Target: the Hpt domain-containing protein from Helicobacter.

Target sequence: MDDMREIMEDFLVEAFEMNEQLDQDLVELEHTPHDLDLLNRIFRVAHTIKGSSSFLNLDTLTHLTHNMEDVLNRARKNELQITPDVMDVVLRSVDMMKTLLVTIRNTGSDANAGLDISGIVKELQAIAQGNPEGAEASTPEATPPPRENTAQES

Starting minibinder: DDELERMLEKAEEYLEMLLRELEEGPDDEEIRRWGITQIRMVRRMIDKFREALEEERRERRRRGRRR

Predicted structure:
């Protein structure tokens, strides 16, 4: 009751700070996408947010951070490359997380956010499952990501 | 009974994991600081979950499940 509200407020203070830390670290990662120490730190912060949200039964936030964590985990294991496209999805995920945190603060729940995370979760899952556009790695030739680049990248 | 007990178990397991990560993790000052902060927060949450569970059990006894 009041105890759960106090716990939730403590969580939110930390979660907003960690979310800001993720955003700052991700911007730095854009300049050094192979920095393993930075990747490990970013992964740890995401892991911490996921753990805390999980035991508070914040299912939407947990689902989002879990999928972010999977991408980051594969990146730190050298199983996927942090490309500009991957970075864009992760950064948008951090923005979405901030919106969820605001909603939780205002309403006490992430279920009534009116916020649909399904699209970004699908993007994260595709990346984590080895299905980013480079998933097939099938076309490593010189062509930049095949003409599909601008365009027709569909 | 069920939800509070489940949350308490999750928190206790999470605390044990945080303690292991603090001892075995990388010697990065910021990561250690986050770990210590999280440990303190989780311990406070565990204490509050235990209080809530005890109050629920006390209320259940008052309602006379033994009627």
């Amino acid at each position: 009751m009041d105890d759960m509200r106090e716990i939730m407020e403590d969580f939110l203070v930390e979660a907003f700070e960690m979310n800001e830390q993720l955003d700052q670290d991700l911007v730095e990662l854009e300049h050094t996408p192979h920095d393993l120490d930075l990747l490990n730190r970013i992964f740890r912060v995401a892991h911490t947010i996921k753990g805390s949200s999980s035991f508070l039964n914040l299912d939407t936030l947990t689902h989002l951070t879990h999928n972010m964590e999977d991408v980051l985990n594969r990146a730190r294991k050298n199983e996927l490359q942090i490309t500009p496209d991957v970075m864009d999805v992760v950064l948008r995920s951090v923005d979405m997380m901030k919106t969820l945190l605001v909603t939780i603060r205002n309403t006490g729940s992430d279920a009534n956010a009116g916020l649909d995370i399904s699209g970004i979760v699908k993007e994260l899952q595709a990346i984590a499952q080895g299905n980013p556009e480079g998933a097939e790695a099938s076309t490593p030739e010189a062509t930049p990501p095949p003409r599909e680049n601008t365009a027709q990248e569909s | 009974d069920d939800e509070l007990e489940r949350m308490l178990e999750k928190a206790e397991e999470y605390l044990e994991m945080l303690l292991r990560e603090l001892e075995e993790g990388p010697d990065d000052e910021e990561i250690r600081r986050w770990g210590i902060t999280q440990i303190r927060m989780v311990r406070r949450m565990i204490d509050k979950f235990r209080e809530a569970l005890e109050e629920e059990r006390r209320e259940r006894r008052r309602r006379g499940r033994r009627r």

Nothing was tested at the bench; all structures and all effects on binding are a model's predictions.

## Design 1: Q38V

Q38, on the binder's second helix, lay against target T48 and hydrogen-bonded to target S52. With valine there, the model found binding about as likely as before, and the starting design was retained. V38 still touched T48, suggesting that the hydrogen bond was dispensable.

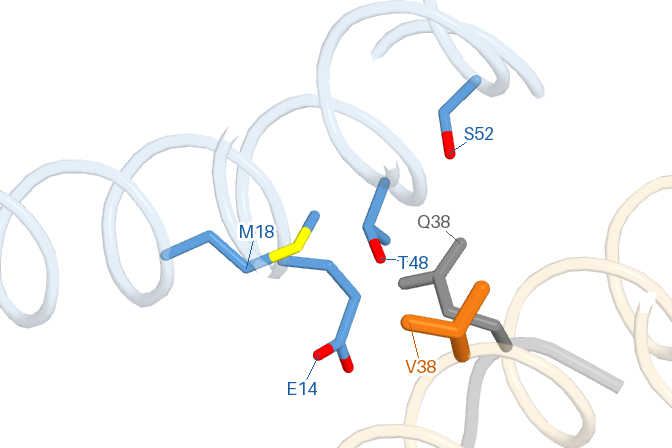
Q38V, with the old side chain in gray, the new one in orange, and target E14, M18, T48 and S52 in blue. Throughout, dashed lines are the polar contacts of just the one model drawn; some don't hold up in repeat predictions, and the text doesn't count them.

## Design 2: R44Q

Binder R44, on the second helix, formed salt bridges with target E6 and D10. Glutamine left the predicted chance of binding essentially unchanged and was not kept. It made no lasting target contact, so those salt bridges apparently added little.

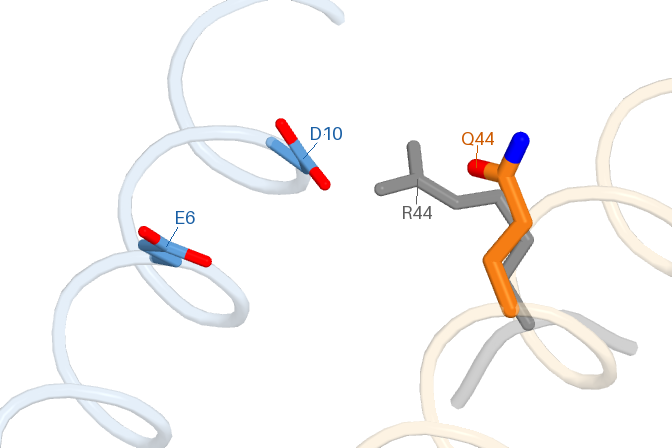
Binder R44Q beside target E6 and D10.

## Design 3: M7I

M7, on the binder's first helix, only grazed target M4, F55 and N57. The isoleucine design was less likely to bind, by the model, and was dropped. It could not be placed reliably on the target, and methionine's faint contacts did not explain the loss.

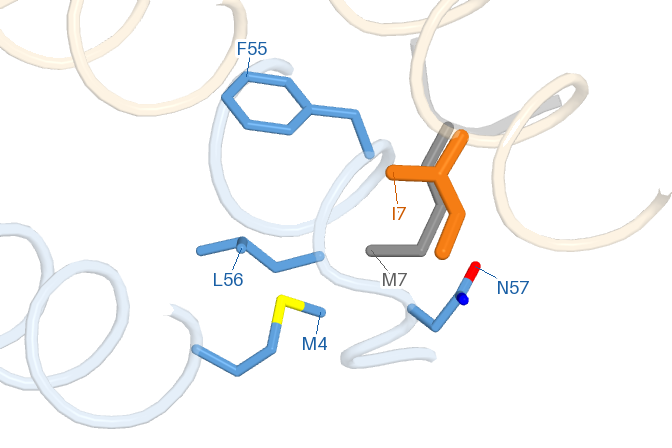
M7I near target M4, F55, L56 and N57.

## Design 4: K10L+I31E

Binder K10, on the first helix, rested on target F55 and hydrogen-bonded to target N57 and the S54 backbone. Binder I31, on the second, touched target R41. Together the mutations made no real difference to predicted binding, and neither was kept. L10 lost the hydrogen bonds but stayed on F55, while E31 paired with target R76. A loss at one site may have offset a gain at the other.

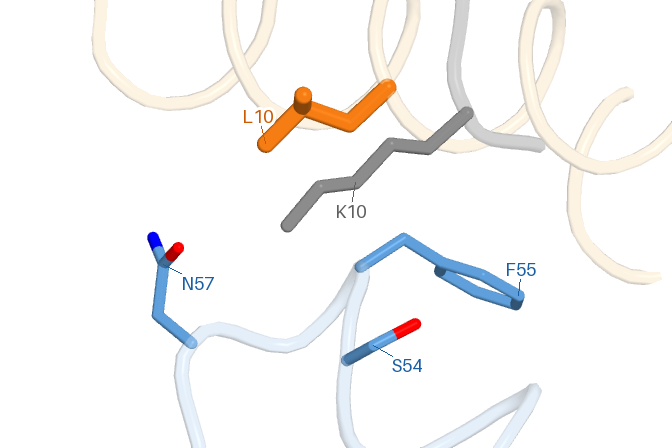
K10L with target S54, F55 and N57.

## Design 5: W34H+F49L

On the binder's second helix, W34 touched target M18, and F49 touched target M4 and F55. The model rated this design level with the start, which stayed in place. H34 now met target R44 and L49 met target I7, while binder K48 gained a salt bridge to target D10. The rearranged contacts may have compensated for the smaller side chains.

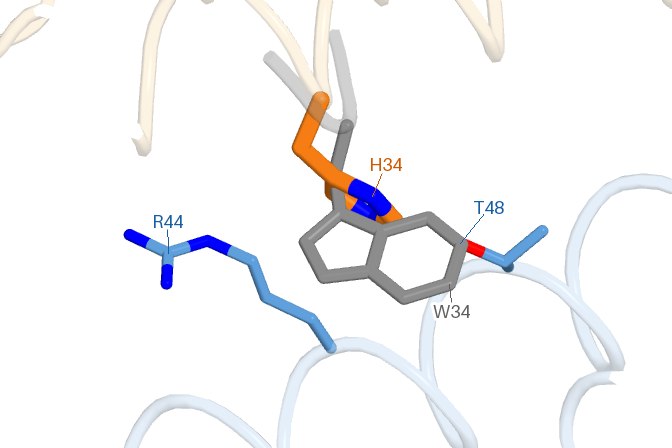
W34H near target R44 and T48, with the old binder superimposed on the new pose.

## Design 6: E21F

Binder E21, on the first helix, formed a salt bridge with target R44. Phenylalanine lowered the predicted likelihood of binding and was discarded. No dependable pose emerged; a bulky, uncharged ring was probably a poor substitute for a carboxylate facing arginine.

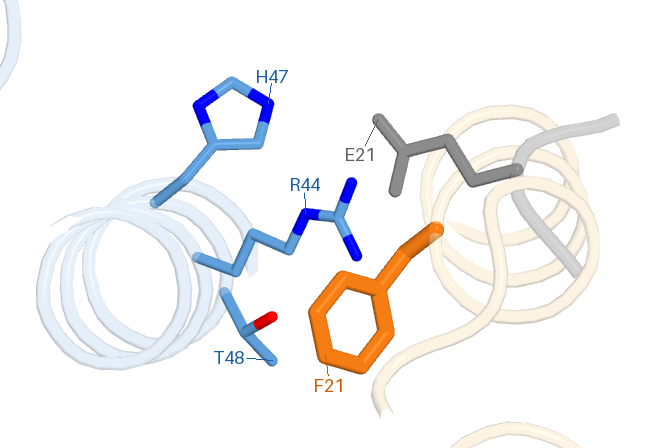
E21F beside target R44, H47 and T48.

## Design 7: E51A

E51, on the binder's second helix, sat close to the like charge of target D3. Binding was about equally likely with alanine, by the model, so E51 remained. A51 had no consistent target contact, and any repulsion it relieved was presumably weak.

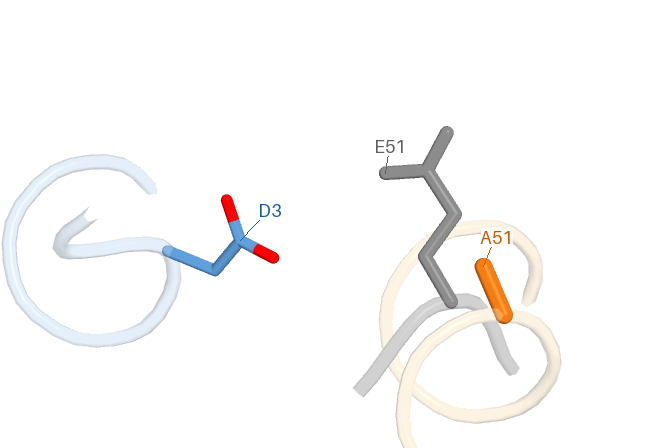
E51A near target D3.

## Design 8: Y14S+Q38Y

Binder Y14, on the first helix, covered target G51 and F55 and hydrogen-bonded to the backbone of target T48. Binder Q38 contacted target T48 and S52. The model judged the double mutant less likely to bind, and it was set aside. Its placement was uncertain. Serine may have left a gap, or the new tyrosine may have crowded the interface; the two could not be separated.

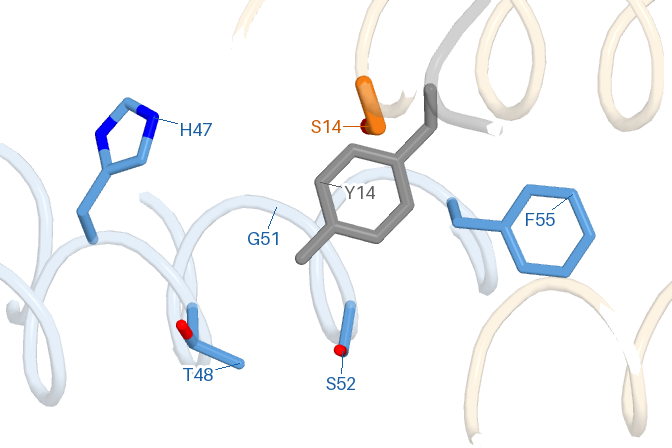
Y14S with target H47, T48, G51, S52 and F55.

## Design 9: E30Y

Early in the binder's second helix, E30 made a salt bridge with target R41. The prediction hardly moved with tyrosine, which was not adopted. Y30 leaned against R41, so contact between ring and arginine may have stood in for the charge pair.

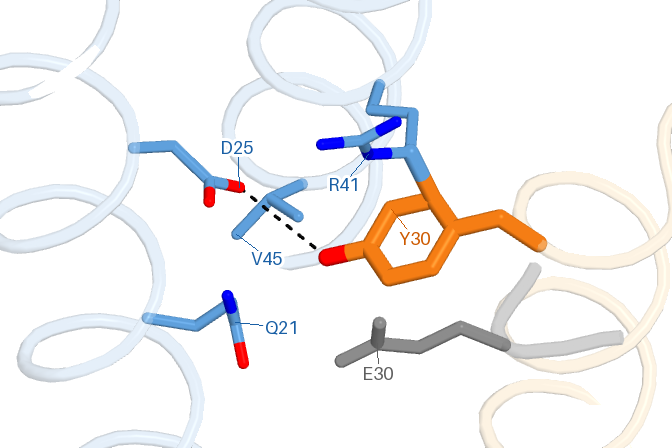
E30Y among target Q21, D25, R41 and V45.

## Design 10: Y14F

This mutation removed only the hydroxyl of binder Y14, whose contacts were a hydrogen bond to the target T48 backbone and packing against target G51 and F55. By the model, the result was more likely to bind, and it became the best design so far. F14 kept both ring contacts. The ring seemed to be what mattered, and a hydroxyl can cost more to bury than its hydrogen bond repays.

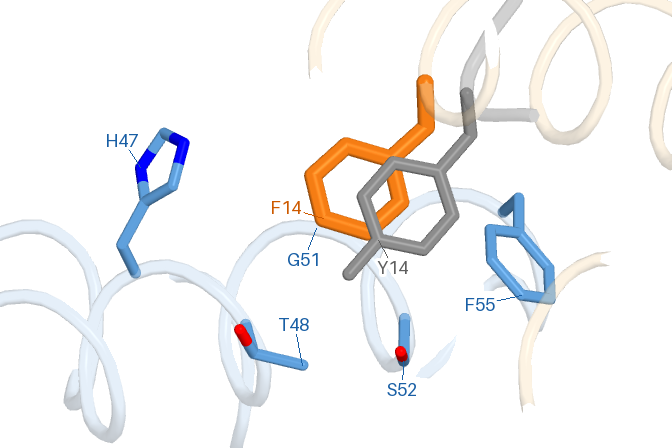
Y14F with target H47, T48, G51, S52 and F55.

## Design 11: E21L+K48Y

In the Y14F design, binder E21 paired with target R44 and both touched and hydrogen-bonded to target H47. Binder K48, on the second helix, lay along target E6 and I7, with salt bridges to E6 and D10. Predicted binding became less likely, and both mutations were dropped. The model settled on no reliable pose. Each mutation removed a complementary charge, so either could have been responsible.

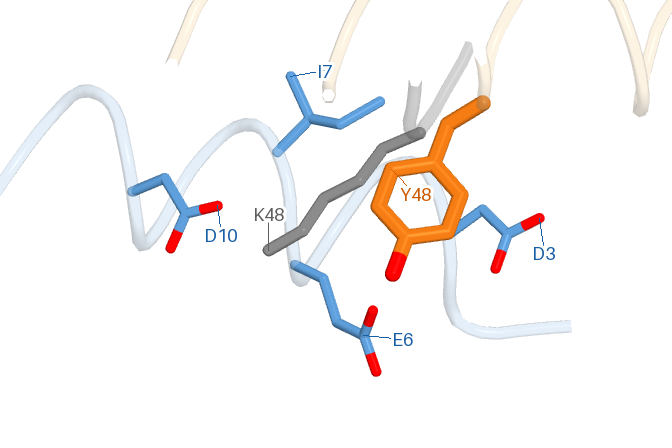
K48Y beside target D3, E6, I7 and D10.

## Design 12: K10N

Binder K10 lay against target F55 and hydrogen-bonded to target N57. Asparagine made binding less likely in the model, so lysine stayed. The new pose was too uncertain to read. Since leucine had been tolerated in design 4, albeit with a second mutation, the position may need enough nonpolar side chain to reach F55.

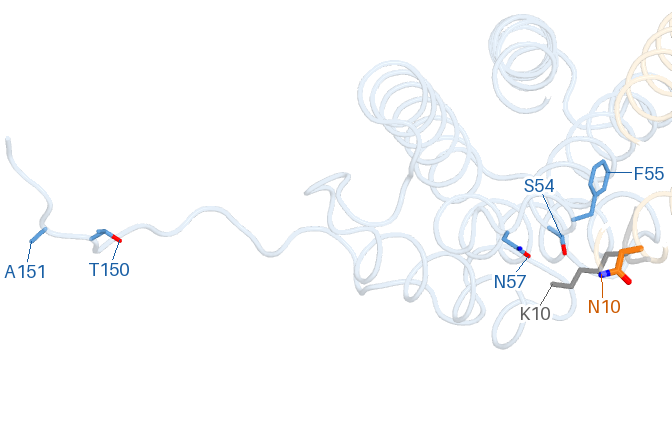
K10N near target S54, F55 and N57.

## Design 13: T37R

T37, on the binder's second helix, had no persistent target contact in the best design so far. Arginine raised the modelled likelihood of binding and was carried forward with Y14F. R37 formed salt bridges with target E14 and E17, and binder E3 gained a hydrogen bond to target N57. The long, positive side chain probably helped by reaching acids that threonine could not pair with.

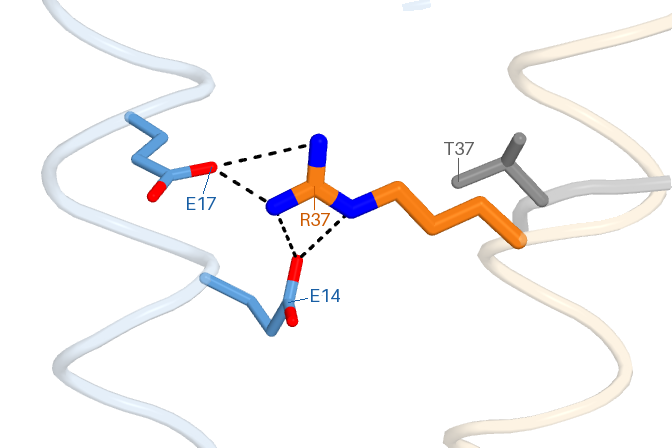
T37R with target E14 and E17.

## Design 14: E21K

At this stage binder E21 hydrogen-bonded to target H47. With its charge reversed, the design was predicted less likely to bind and was rejected. K21 only brushed target R44 and H47. As with phenylalanine and leucine earlier, the result fitted a preference for an acid beside these two residues.

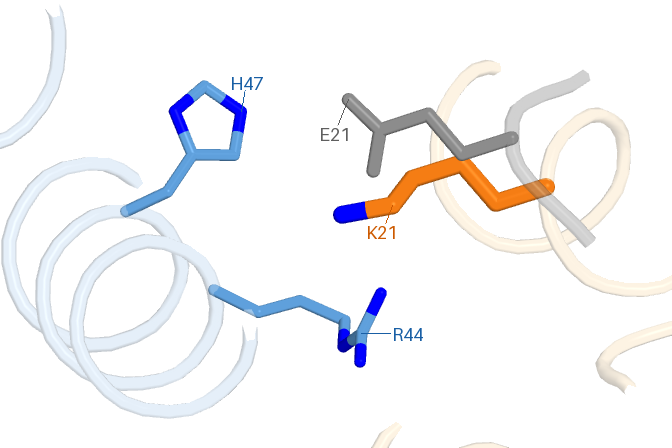
E21K beside target R44 and H47.

## Design 15: E55A

Binder E55, late in the second helix, made no stable contact with the target. The model was indifferent to alanine, and the mutation was left out. A55 found no regular partner either, suggesting that the position lay outside the working interface.

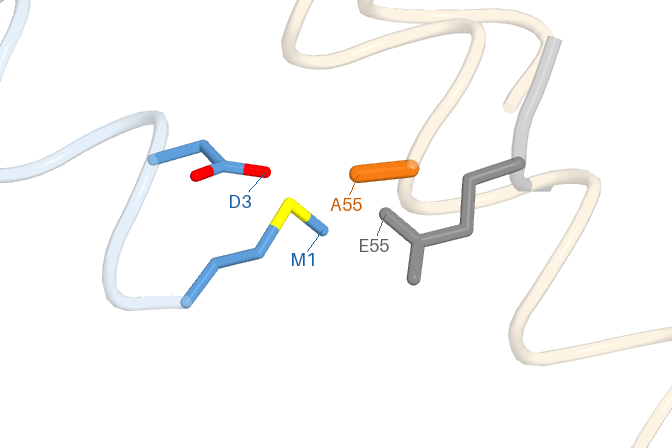
E55A with target M1 and D3.

## Design 16: F49H

Binder F49 nestled against target M4, I7 and F55. The histidine design was far less likely to bind, by the model, and was abandoned. H49 retained only the M4 contact, and binder M7 and M45 lost touch with target L56 and F11, respectively. Leucine had been tolerated here in the double mutant of design 5, so the likely problem was a polar ring on a hydrophobic patch.

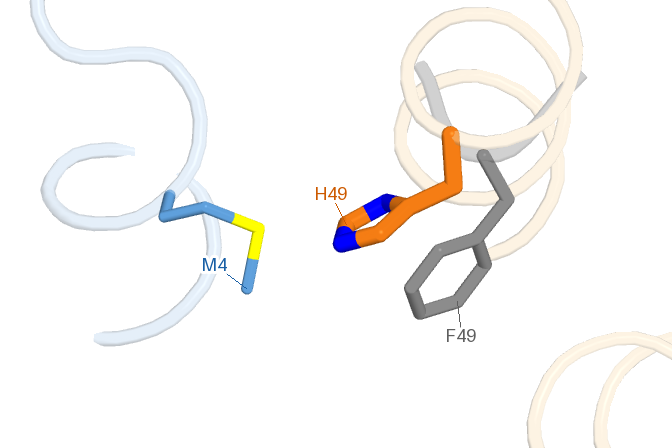
F49H near target M4, with the old binder superimposed on the new pose.

## Design 17: M41F

M41, midway along the binder's second helix, touched target E14. Binding became more likely with phenylalanine, according to the model, and M41F joined Y14F+T37R in the best design so far. F41 reached target F11 and S52 as well as E14. The broad, rigid ring probably filled the space between target helices more completely.

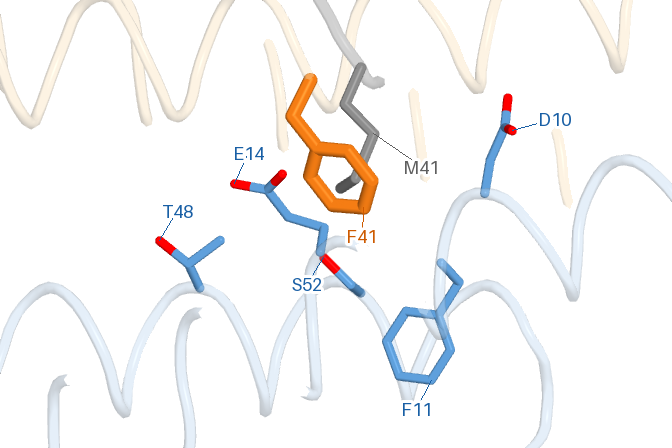
M41F among target D10, F11, E14, T48 and S52.

## Design 18: I31A+R44K

Binder I31 rested on target R44, while the binder's own R44 only skimmed target D10 and E14. The model rated the pair more likely to bind, and both mutations were kept. A31 still touched target R44, and K44 made a salt bridge to target D10. Binder E30 gained a salt bridge to target R44, and binder W34 gained contact with that arginine and a hydrogen bond to target T48. Binder F14 and F41, however, lost contact with target T48 and F11, respectively. Alanine may have made room for its neighbors, but neither mutation was tested alone.

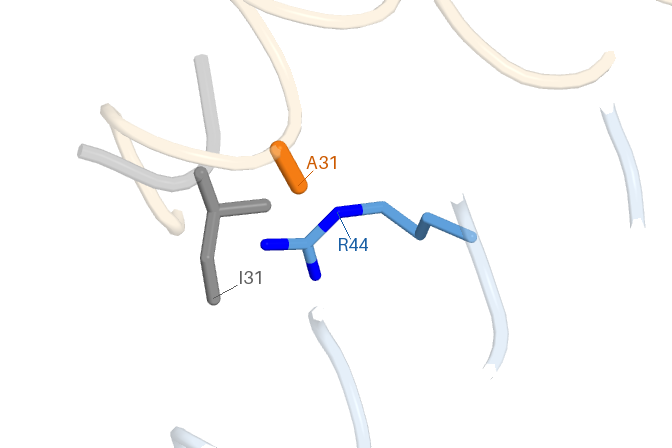
I31A beside target R44.

## Design 19: A52L

Binder A52, on the second helix, touched target D3. Leucine left the design about as likely to bind in the model and was not taken up. L52 also reached target M4, but extra packing at this edge seemed to count for little.

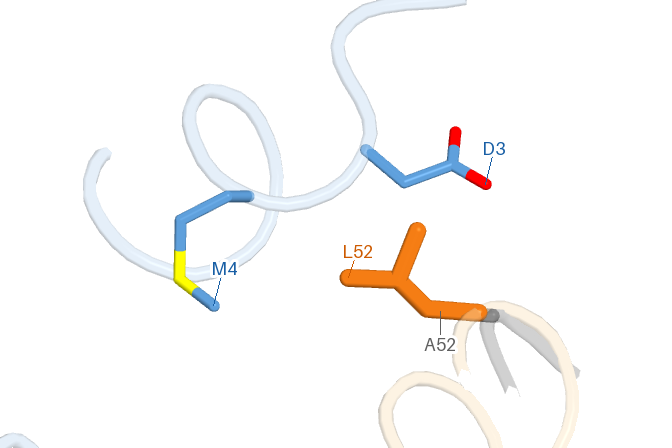
A52L with target D3 and M4.

## Overall best design

The best was design 18, carrying Y14F+I31A+T37R+M41F+R44K. By the model, it was far more likely to bind than the start, and its interface was predicted with confidence.

Final sequence: DDELERMLEKAEEFLEMLLRELEEGPDDEEARRWGIRQIRFVRKMIDKFREALEEERRERRRRGRRR

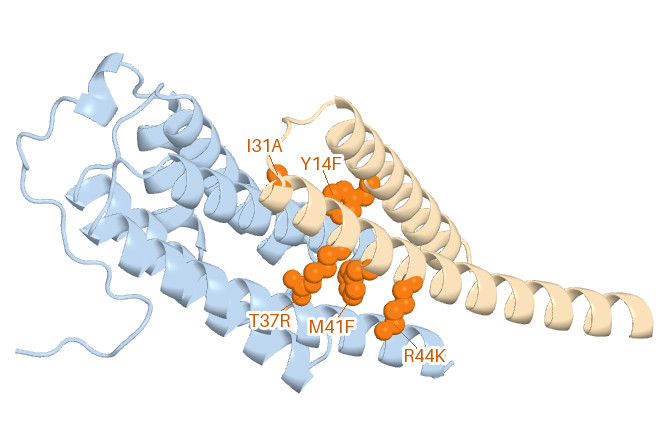
The final complex, with the target in pale blue, the binder in pale orange and the side chains changed from the start as orange spheres.

## What this target wants from a binder

The predictions favored a nonpolar core built around target F55. Phenylalanine suited binder position 14, over target G51 and F55, better than tyrosine, and suited position 41 better than methionine. Position 49 appeared to need a hydrophobic side chain against target M4, I7 and F55. Binder K10 also lay on F55, as did V42 and M45, which were never varied.

Around that core, the model favored complementary charges: arginine at binder position 37 for target E14 and E17, and glutamate at 21 near target H47 and R44. Alanine at 31 and lysine at 44 were favored as a pair, the lysine meeting target D10.

The predictions argued most strongly against histidine at binder position 49, and also against replacing E21, shortening K10 to asparagine, putting isoleucine at 7, or combining Y14S with Q38Y. Not every polar contact mattered, since those of binder E30 and Q38 could be given up at no clear cost. Mutations at the peripheral positions 51, 52 and 55 brought no predicted gain.